Engineer: The target is a sterol-binding domain protein: MSNNTLEKLKARFNPEAAKGMNEVFQFHFSDAGSYYLNIQDGTLDVQEGEHDDPSVSLSLTTDTLKGIMSGDINGMTAFMTGKLKATGNVMLATKLTSLFPSE
The starting binder is an antibody Fv: VH: QVQLQQSGPRLVRPSQTLSLTCAISGDSITAAFMSWSWIRQSPSRGLEWLGRTFYVDRWYNDYAVSVKSRITVNPDTSRNQFTLQLNSVTPEDTALYYCARVAHSKNYIDIWGQGTLVTVSS VL: QSALTQPASVSGSPGQSITISCTGTSSDSWVIEYVSWYQQHPDKAPKVLLYEATKRPSGVSSRFSGSKSGNTASLTISGLQAEDQADYHCSSNFNGPYIVFGGGTKLTVL

Co-folded model of the target and the binder:
Amino acid sequence: MSNNTLEKLKARFNPEAAKGMNEVFQFHFSDAGSYYLNIQDGTLDVQEGEHDDPSVSLSLTTDTLKGIMSGDINGMTAFMTGKLKATGNVMLATKLTSLFPSE
Amino acid sequence: QVQLQQSGPRLVRPSQTLSLTCAISGDSITAAFMSWSWIRQSPSRGLEWLGRTFYVDRWYNDYAVSVKSRITVNPDTSRNQFTLQLNSVTPEDTALYYCARVAHSKNYIDIWGQGTLVTVSS
Amino acid sequence: QSALTQPASVSGSPGQSITISCTGTSSDSWVIEYVSWYQQHPDKAPKVLLYEATKRPSGVSSRFSGSKSGNTASLTISGLQAEDQADYHCSSNFNGPYIVFGGGTKLTVL
């Protein structure tokens, strides 16, 4: 399930939304492992594990991430209601739907 | 400069409804990443969060379990204010009441109203 | 009965450092990374000193610092001054359904 989510994540990446962005998104899935996204000026690199200095750390379930990517869950609503927990530059969490739009 | 100005009665009789208003200046009640809370303080219980309202795609409310059967927090967009209603009060509801803005982009309470001491007695 | 436990009081002399603890249980009602600290002088509303356990908002003196270890967040006040005499509150769970406060700590400057 987490591998399928990662492949869907990679396939959905929008380089246009990532122009000028140099950020690291750390993900902690309560129902899976940890992964981080290194976004550098329109490119995406996805790694397992923990990054030493992430721009934002996000804690959620894989189902919540899928809901955000599909547009079934508003990312801001997920944050404000506690389905998505965030530390660091939490404003970056608002970018998830533009970085990974649904098909 | 953002400010929260409280108003409402300072004396309420048991079994009545406590009503307070918090007027917001310098910011919109629909501002992103903000929520609007009521908090009270008493010597016996310290600071106690009571509930909030916030706007994303619609209005949401959350209430503390201890009061959720008696509390309502209502936004008023046209007046840029929000209210507290606490029904069926007892002397245990005597406290200093604050309204507050919570800045969720940094996860802290960044603005407090001036406080209203409400006494519940006969 | 609070999910966050603080000592009722602490004291120190001018120029010393003091530390106030905020210890939580392992529950959904708090997250150590979301702990914030507030200073409250008599007859005034609280004001924020620290957020996300260790970060200072703009305008807060570097004499206030935070740390975290296990289930405990700590506020340290260095170079203690008479004006630091106040109540100190910790809080957490800002994007969950319920915000939580510690019981508060009265700091006395001797």
């Amino acid at each position: 399930m987490s591998n399928n989510t990662l492949e869907k994540l990679k396939a959905r990446f929008n380089p246009e939304a990532a122009k000028g962005m140099n950020e690291v998104f750390q993900f902690h899935f309560s129902d899976a492992g940890s992964y981080y996204l290194n976004i550098q000026d329109g490119t995406l690199d996805v790694q397992e594990g923990e990054h030493d200095d992430p721009s934002v750390s996000l804690s959620l379930t894989t189902d919540t991430l899928k809901g955000i990517m599909s547009g079934d869950i508003n990312g801001m609503t997920a944050f404000m209601t506690g389905k998505l927990k965030a530390t660091g530059n939490v404003m970056l969490a608002t970018k998830l739907t533009s970085l990974f739009p649904s098909e | 400069q953002v400010q929260l100005q409280q108003s409402g009665p300072r004396l309420v009789r048991p079994s009545q409804t406590l009503s307070l208003t918090c007027a917001i200046s310098g910011d919109s009640i629909t501002a992103a990443f903000m929520s609007w809370s009521w908090i009270r303080q008493s010597p016996s219980r310290g600071l106690e969060w009571l509930g909030r309202t916030f706007y994303v795609d619609r209005w949401y409310n959350d209430y503390a379990v201890s009061v959720k059967s008696r509390i309502t927090v209502n936004p008023d967009t046209s007046r840029n204010q929000f209210t507290l209603q606490l029904n069926s009060v007892t002397p245990e509801d005597t406290a200093l009441y604050y309204c507050a803005r919570v800045a969720h982009s940094k996860n802290y309470i960044d603005i407090w109203g001036q406080g209203t001491l409400v006494t519940v007695s006969s | 009965q609070s999910a966050l436990t603080q000592p009722a009081s602490v004291s120190g002399s001018p120029g010393q450092s003091i530390t106030i603890s905020c210890t939580g249980t392992s529950s959904d009602s708090w997250v150590i990374e979301y702990v914030s600290w507030y200073q409250q002088h008599p007859d005034k509303a609280p004001k924020v000193l620290l957020y996300e356990a260790t970060k200072r908002p703009s305008g807060v003196s570097s004499r206030f610092s935070g740390s975290k270890s296990g289930n405990t967040a700590s506020l340290t006040i260095s170079g203690l001054q008479a004006e630091d005499q106040a109540d100190y509150h910790c809080s957490s769970n800002f994007n969950g359904p319920y915000i939580v406060f510690g019981g508060g700590t009265k700091l006395t400057v001797l």
Where do they meet?

Analyst: Numbering each chain sequentially, rather than by an antibody scheme, the heavy chain covers a largely hydrophobic, helical patch that includes target Met76, Phe79, Met80 and Met91. The light chain meets a strand at target Lys85, Ala86 and Thr87. All structures and binding effects here are computed, not measured, and may be mistaken. Each step starts from the best design so far, the reference.

Engineer: Should heavy F33I with heavy N107D be avoided?

Analyst: Yes, predicted binding drops. In CDR-H1, Phe33 rests against target Met76, Phe79, Met91 and Thr94, while isoleucine reaches only Met76. Heavy Asp107 loses asparagine's hydrogen bond to the target Ala86 backbone, and light Tyr34 loses its own bond there. Either swap could be responsible.

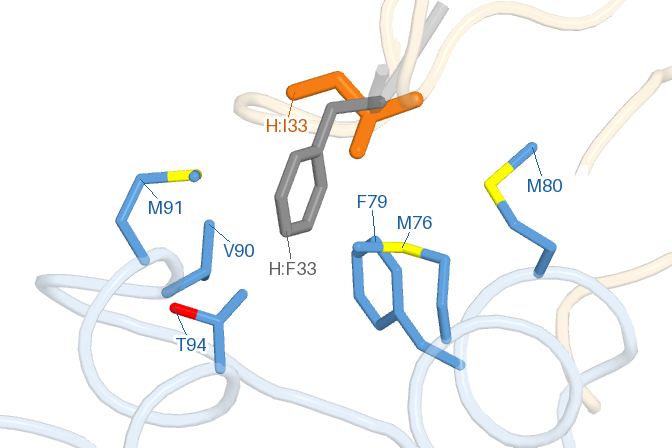
Heavy F33I is shown with the old side chain gray, the new one orange, and target residues including Met76, Phe79 and Met91 blue. The close-ups each come from a single predicted structure, whose polar contacts are dashed; the discussion ignores those that don't recur across predictions.

Engineer: What would you expect heavy F33G and H104G to do to binding?

Analyst: Probably weaken it greatly. Heavy His104, in CDR-H3, normally lies against target Phe79 and Met80. The variant cannot be placed reliably, but replacing both rings with glycine plausibly removes packing and loosens the loops.

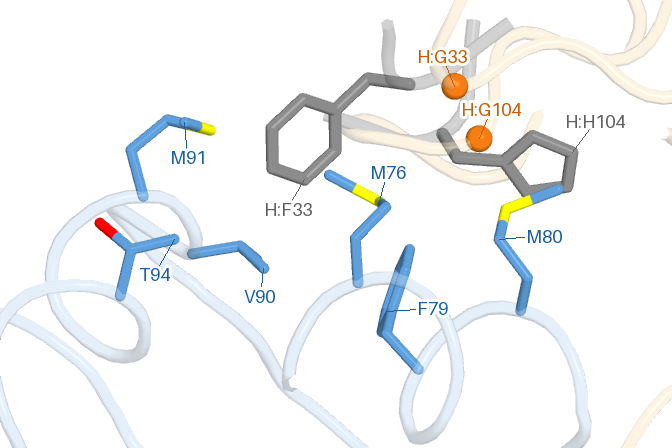
Heavy F33G and H104G appear with target Met76, Phe79, Met80 and Met91.

Engineer: How does heavy H104R with light N95S look for binding?

Analyst: Very poor; predicted binding deteriorates sharply, and no dependable pose emerges. Light Asn95 only grazes target Thr81, Gly82 and Lys85 in the reference, so I suspect the long, charged arginine beside target Phe79 and Met80, though this step doesn't isolate it.

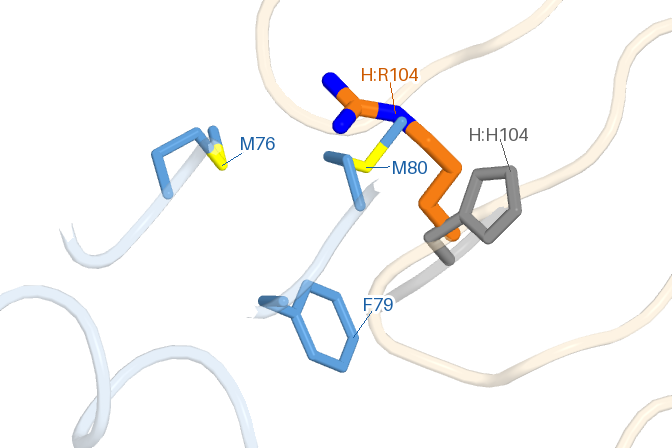
Heavy H104R is laid onto the earlier pose beside target Met76, Phe79 and Met80.

Engineer: True or false: with heavy S105L and light F94W, predicted binding falls below the reference.

Analyst: False; it is predicted to bind better, and this becomes the reference. Heavy Ser105 merely brushes target Gly88 and Val90, whereas leucine settles against Val90 and Met91, a sensible hydrophobic match. Light Trp94 just reaches target Lys85, where phenylalanine has no lasting contact, and light Trp30 now also meets that lysine. The credit could belong to either swap.

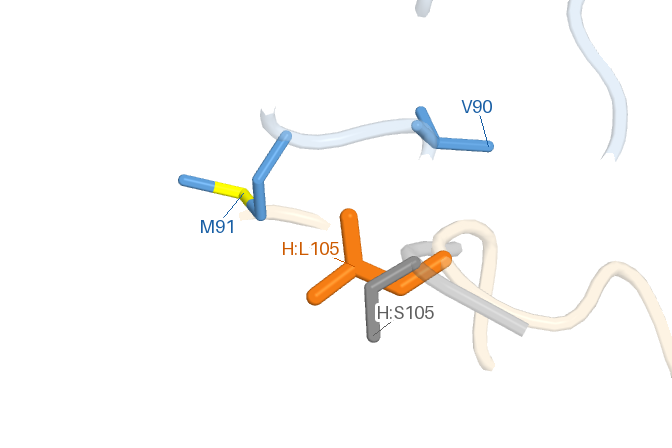
Heavy S105L is shown with target Val90 and Met91.

Engineer: Should heavy F54I with heavy H104A be avoided?

Analyst: Yes, modelled binding drops steeply. Heavy Phe54, in CDR-H2, covers target Met80 and Thr81; isoleucine keeps only Thr81. Heavy Ala104 loses target Phe79 and hardly reaches Met80. The binder shifts, taking heavy Phe33 off its patch and onto target Met80. New polar contacts, including a salt bridge from heavy Asp62 to target Lys83, apparently cannot compensate.

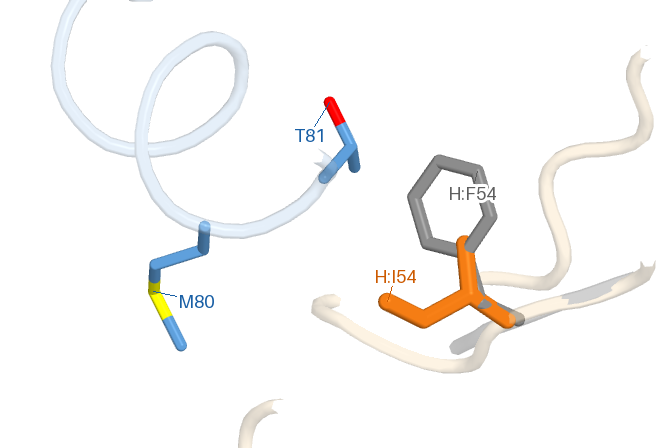
Heavy F54I appears with target Met80 and Thr81, the old binder laid onto the new pose.

Engineer: What would you expect from heavy F33A, heavy Y60E and light Y34M?

Analyst: Probably no real change in binding, so the reference stays. Heavy Ala33 only skims target Met76 and Met80, and heavy Glu60 gives up tyrosine's contacts with target Thr77 and Thr81. Light Met34 keeps target Lys85 but loses Thr87 and Ala86, backbone bond included. Light Trp30 gains target Thr87, yet the contacts don't explain why so much loss is tolerated.

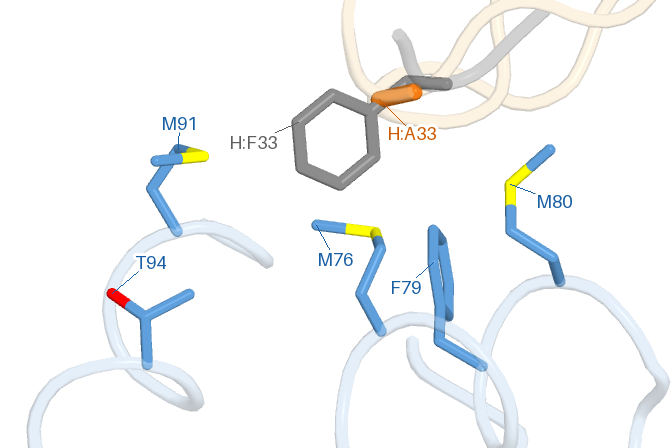
Heavy F33A is shown among target Met76, Phe79, Met80 and Met91.

Engineer: How do heavy L105N and light Y34F look?

Analyst: Poor; computed binding deteriorates. Polar heavy Asn105 trades leucine's packing on target Val90 and Met91 for glancing contacts. Light Phe34, in CDR-L1, still lies along the strand but lacks the hydroxyl and the bond to target Ala86, although heavy Asn107 picks up a bond there. Both losses may contribute.

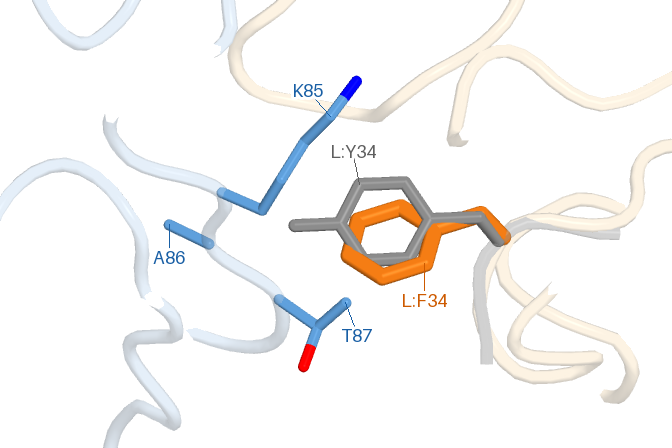
Light Y34F appears beside target Lys85, Ala86 and Thr87.

Engineer: True or false: heavy F33T with heavy H104I is expected to bind less well than the reference.

Analyst: True, far less well in the prediction. Heavy Thr33 only brushes target Met76 and Met80, and light Tyr34 exchanges its bond to target Ala86 for one to Ser59. Heavy Ile104 still meets target Phe79 and Met80. Since a design with heavy Ala33 holds level, I suspect histidine's flat shape or polarity matters beyond simple contact.

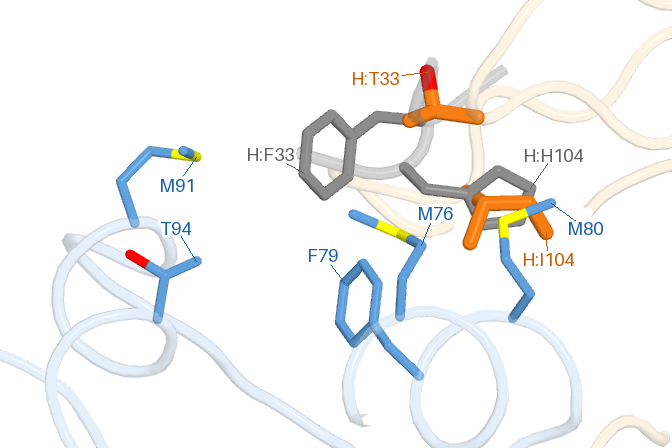
Heavy F33T and H104I are shown with target Met76, Phe79 and Met80.

Engineer: Should the combination of heavy F54T, Y60T and L105Y be avoided?

Analyst: Yes, predicted binding falls a long way, with no trustworthy pose. The threonines replace rings that cover target Thr77, Met80 and Thr81, while tyrosine may be too bulky for leucine's place by target Val90 and Met91. Their effects can't be separated.

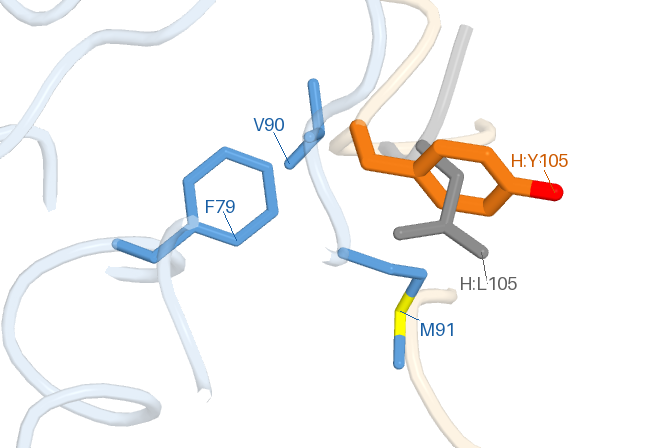
Heavy L105Y is laid onto the earlier pose near target Phe79, Val90 and Met91.

Engineer: What would you expect heavy M34L, heavy F54L and light P97T to do?

Analyst: Probably weaken binding. Heavy 34 and light 97 remain marginal, near target Met80 and Thr81 respectively. Heavy Leu54 holds target Met80 but loses Thr81, suggesting that a ring spans the pair better. Light Tyr34 and Glu52 also lose their bonds to the target backbone, so the cause is uncertain.

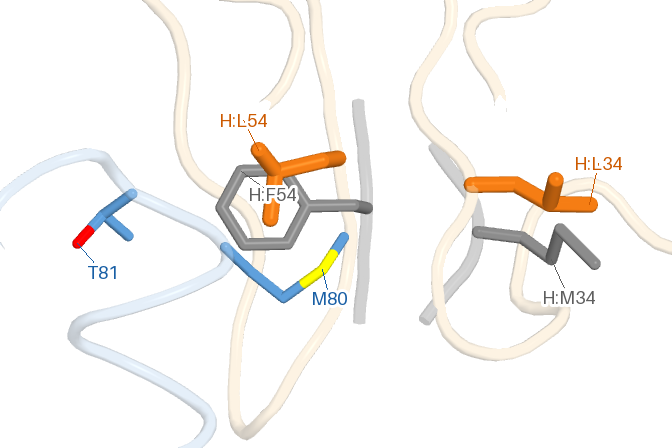
Heavy F54L and M34L appear with target Met80 and Thr81.

Engineer: How do heavy M34I, heavy H104G and light Y34A look?

Analyst: Very poor; modelled binding is much weaker. Heavy Ile34 grazes target Met80 just as methionine does. Heavy Gly104, however, keeps only a trace of contact with target Phe79, and light Ala34 loses the strand packing and backbone bond. Trimming both parts of the interface together probably costs too much.

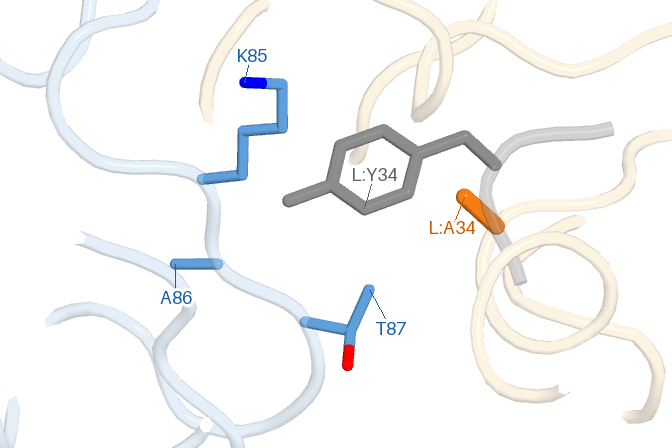
Light Y34A is shown against target Lys85, Ala86 and Thr87.

Engineer: True or false: heavy H104V with light W94Y is predicted to trail the reference.

Analyst: True, by a wide margin, and no reliable arrangement emerges. Light Trp94 has only a faint contact with target Lys85 to lose. The likelier problem is that short, branched valine cannot stand in for histidine against target Phe79 and Met80.

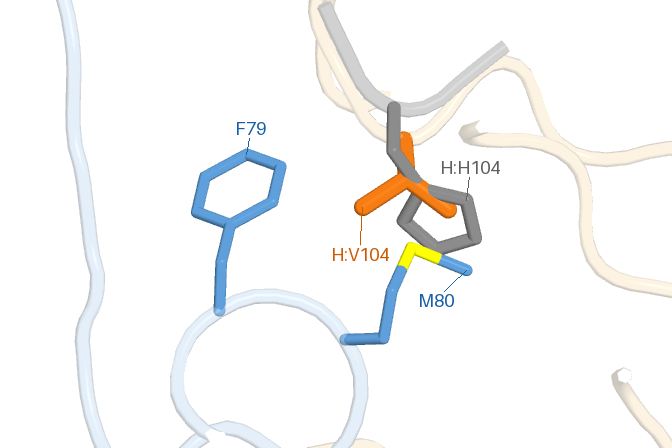
Heavy H104V appears with target Phe79 and Met80.

Engineer: Should heavy M34I with heavy L105A be avoided?

Analyst: Yes, expected binding drops. Heavy 34 again stays peripheral, while heavy Ala105 loses target Met91 and scarcely reaches Val90. Light Tyr34 and Glu52 also shed some strand packing. Together with the asparagine variant, this suggests that heavy 105 benefits from leucine's hydrophobic reach.

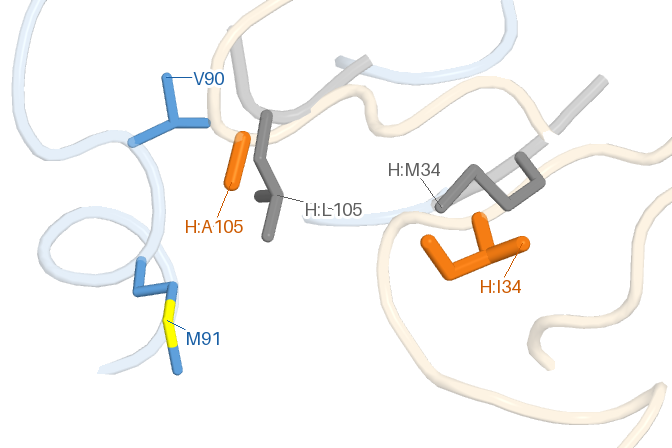
Heavy L105A and M34I are shown with target Val90 and Met91.

Engineer: What would you expect from heavy R52N, heavy V56L and light Y34L?

Analyst: Probably stronger binding, and this becomes the reference. Heavy Leu56, in CDR-H2, meets target Met76, Thr77 and Met80 as valine does, perhaps filling the space better. Heavy Asn52 loses arginine's bond to the target Met80 backbone, and light Leu34 keeps only target Lys85. Meanwhile heavy Leu105 moves from target Val90 to Phe79, and heavy Asn107 bonds to target Ala86. This step alone doesn't show which swap helps.

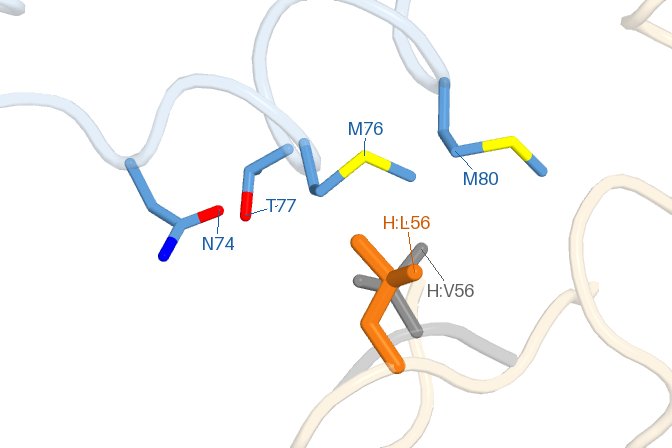
Heavy V56L appears beside target Met76, Thr77 and Met80.

Engineer: How do heavy L56R, heavy Y60T and light W30T look?

Analyst: Very poor; predicted binding deteriorates badly, leaving the pose uncertain. In the reference, light Trp30 hydrogen-bonds to target His28 and spreads over Ser57 to Ser59 and Lys85 to Thr87, while heavy Tyr60 rests on target Thr77. Threonines probably cover much less, and arginine brings charge between target Met76 and Met80.

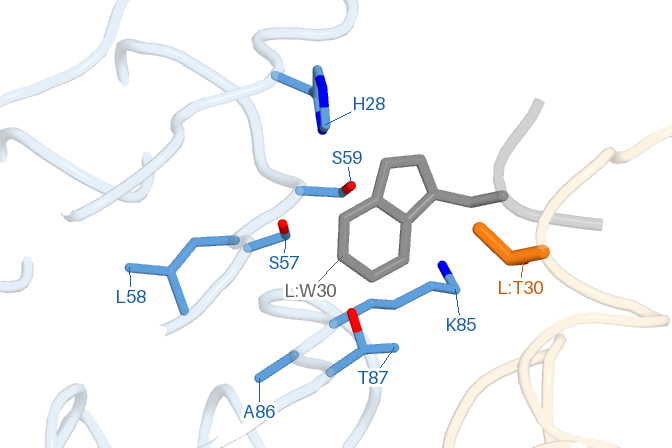
Light W30T is shown with target His28, Ser57, Ser59, Lys85 and Thr87.

Engineer: True or false: with heavy N52R and light L34Y, predicted binding is weaker than the reference's.

Analyst: False; it is predicted to be stronger, and both reversions are carried forward. Heavy Arg52 regains the target Met80 backbone bond that asparagine lacks. Light Tyr34 extends from target Lys85 across Ala86 and Thr87, restoring its backbone bond. Light Glu33 gains a bond to target Thr87, though light Trp30 loses its bond to His28. Only heavy V56L now separates this design from the earlier reference with Leu105 and Trp94 in the binder, so that swap earns credit of its own.

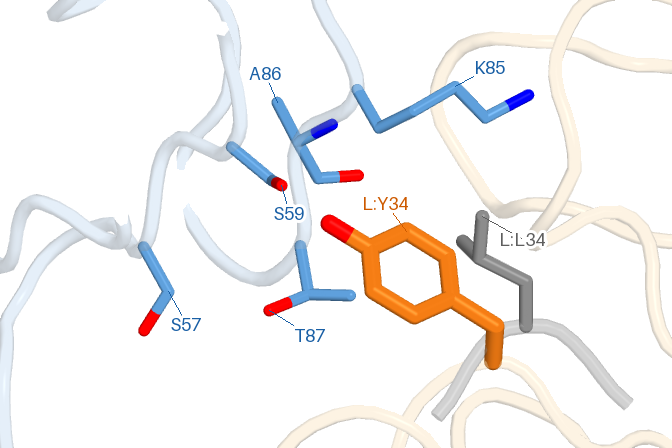
Light L34Y appears with target Ser59, Lys85, Ala86 and Thr87.

Engineer: Should heavy H104K with light W30R be avoided?

Analyst: Yes, computed binding drops sharply. Heavy Lys104 still lies against target Phe79 and Met80, but puts a charge on a hydrophobic surface. Light Arg30 keeps target His28 and loses Ser59. Heavy Asn107, light Glu33 and light Tyr34 all lose their bonds to the strand, which may compound the cost.

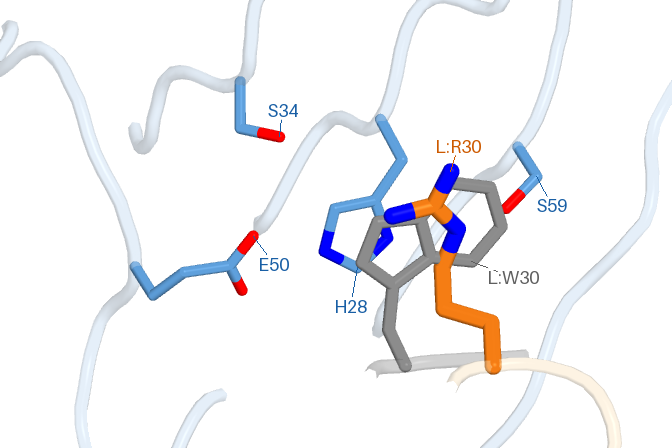
Light W30R is shown near target His28, Ser34, Glu50 and Ser59.

Engineer: What would you expect light E33N and N93W to do?

Analyst: Probably weaken binding a great deal. Light Asn33, shorter than glutamate, loses the bond to target Thr87. In CDR-L3, the Asn93 backbone bonds to target Lys85, whereas tryptophan only leans on it. Light Tyr34 also switches its bond from target Ala86 to Ser59. The pair seems to disturb the polar network along the strand.

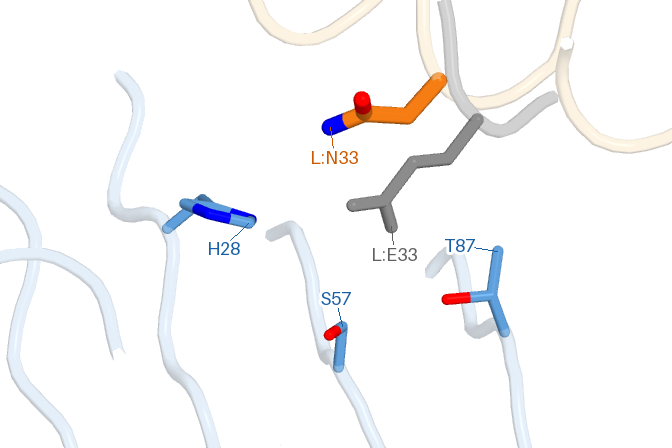
Light E33N appears beside target His28, Ser57 and Thr87.

Engineer: Which design comes out best overall?

Analyst: The one carrying heavy V56L, heavy S105L and light F94W: VH: QVQLQQSGPRLVRPSQTLSLTCAISGDSITAAFMSWSWIRQSPSRGLEWLGRTFYLDRWYNDYAVSVKSRITVNPDTSRNQFTLQLNSVTPEDTALYYCARVAHLKNYIDIWGQGTLVTVSS VL: QSALTQPASVSGSPGQSITISCTGTSSDSWVIEYVSWYQQHPDKAPKVLLYEATKRPSGVSSRFSGSKSGNTASLTISGLQAEDQADYHCSSNWNGPYIVFGGGTKLTVL
It is predicted to bind far better than the start, with a confidently modelled interface.

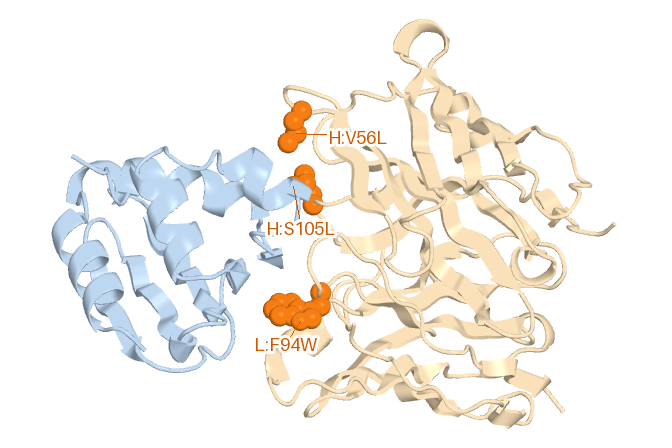
The whole final complex shows the target in pale blue and the binder in pale orange, with side chains that differ from the start as orange spheres.

Engineer: So what does this target want from a binder?

Analyst: On the helical patch, the predictions favor hydrophobic side chains of the proper size: leucine at heavy 56 against target Met76, Thr77 and Met80, leucine at heavy 105 against target Phe79 and Val90, and phenylalanine at heavy 54 across target Met80 and Thr81. They also favor keeping heavy His104 on target Phe79 and Met80. Every design replacing it, whether with a small, branched or charged residue, fares far worse, though each carries other swaps too.

Around that core, they favor hydrogen bonds from heavy Arg52 to the target Met80 backbone, from light Tyr34 and heavy Asn107 to the target Ala86 backbone, from light Glu33 to target Thr87, and from the light Asn93 backbone to target Lys85. Light Trp30 and Trp94 supply broad rings over the strands near target Ser59.

Heavy Phe33, heavy Tyr60, heavy Arg52 and light Tyr34 can be replaced in some combinations, so a contact alone doesn't make a residue essential. The predictions argue mainly against putting positive charge at heavy 56 or 104, shrinking heavy 54 or 105, and disrupting several bonds to the strand at once.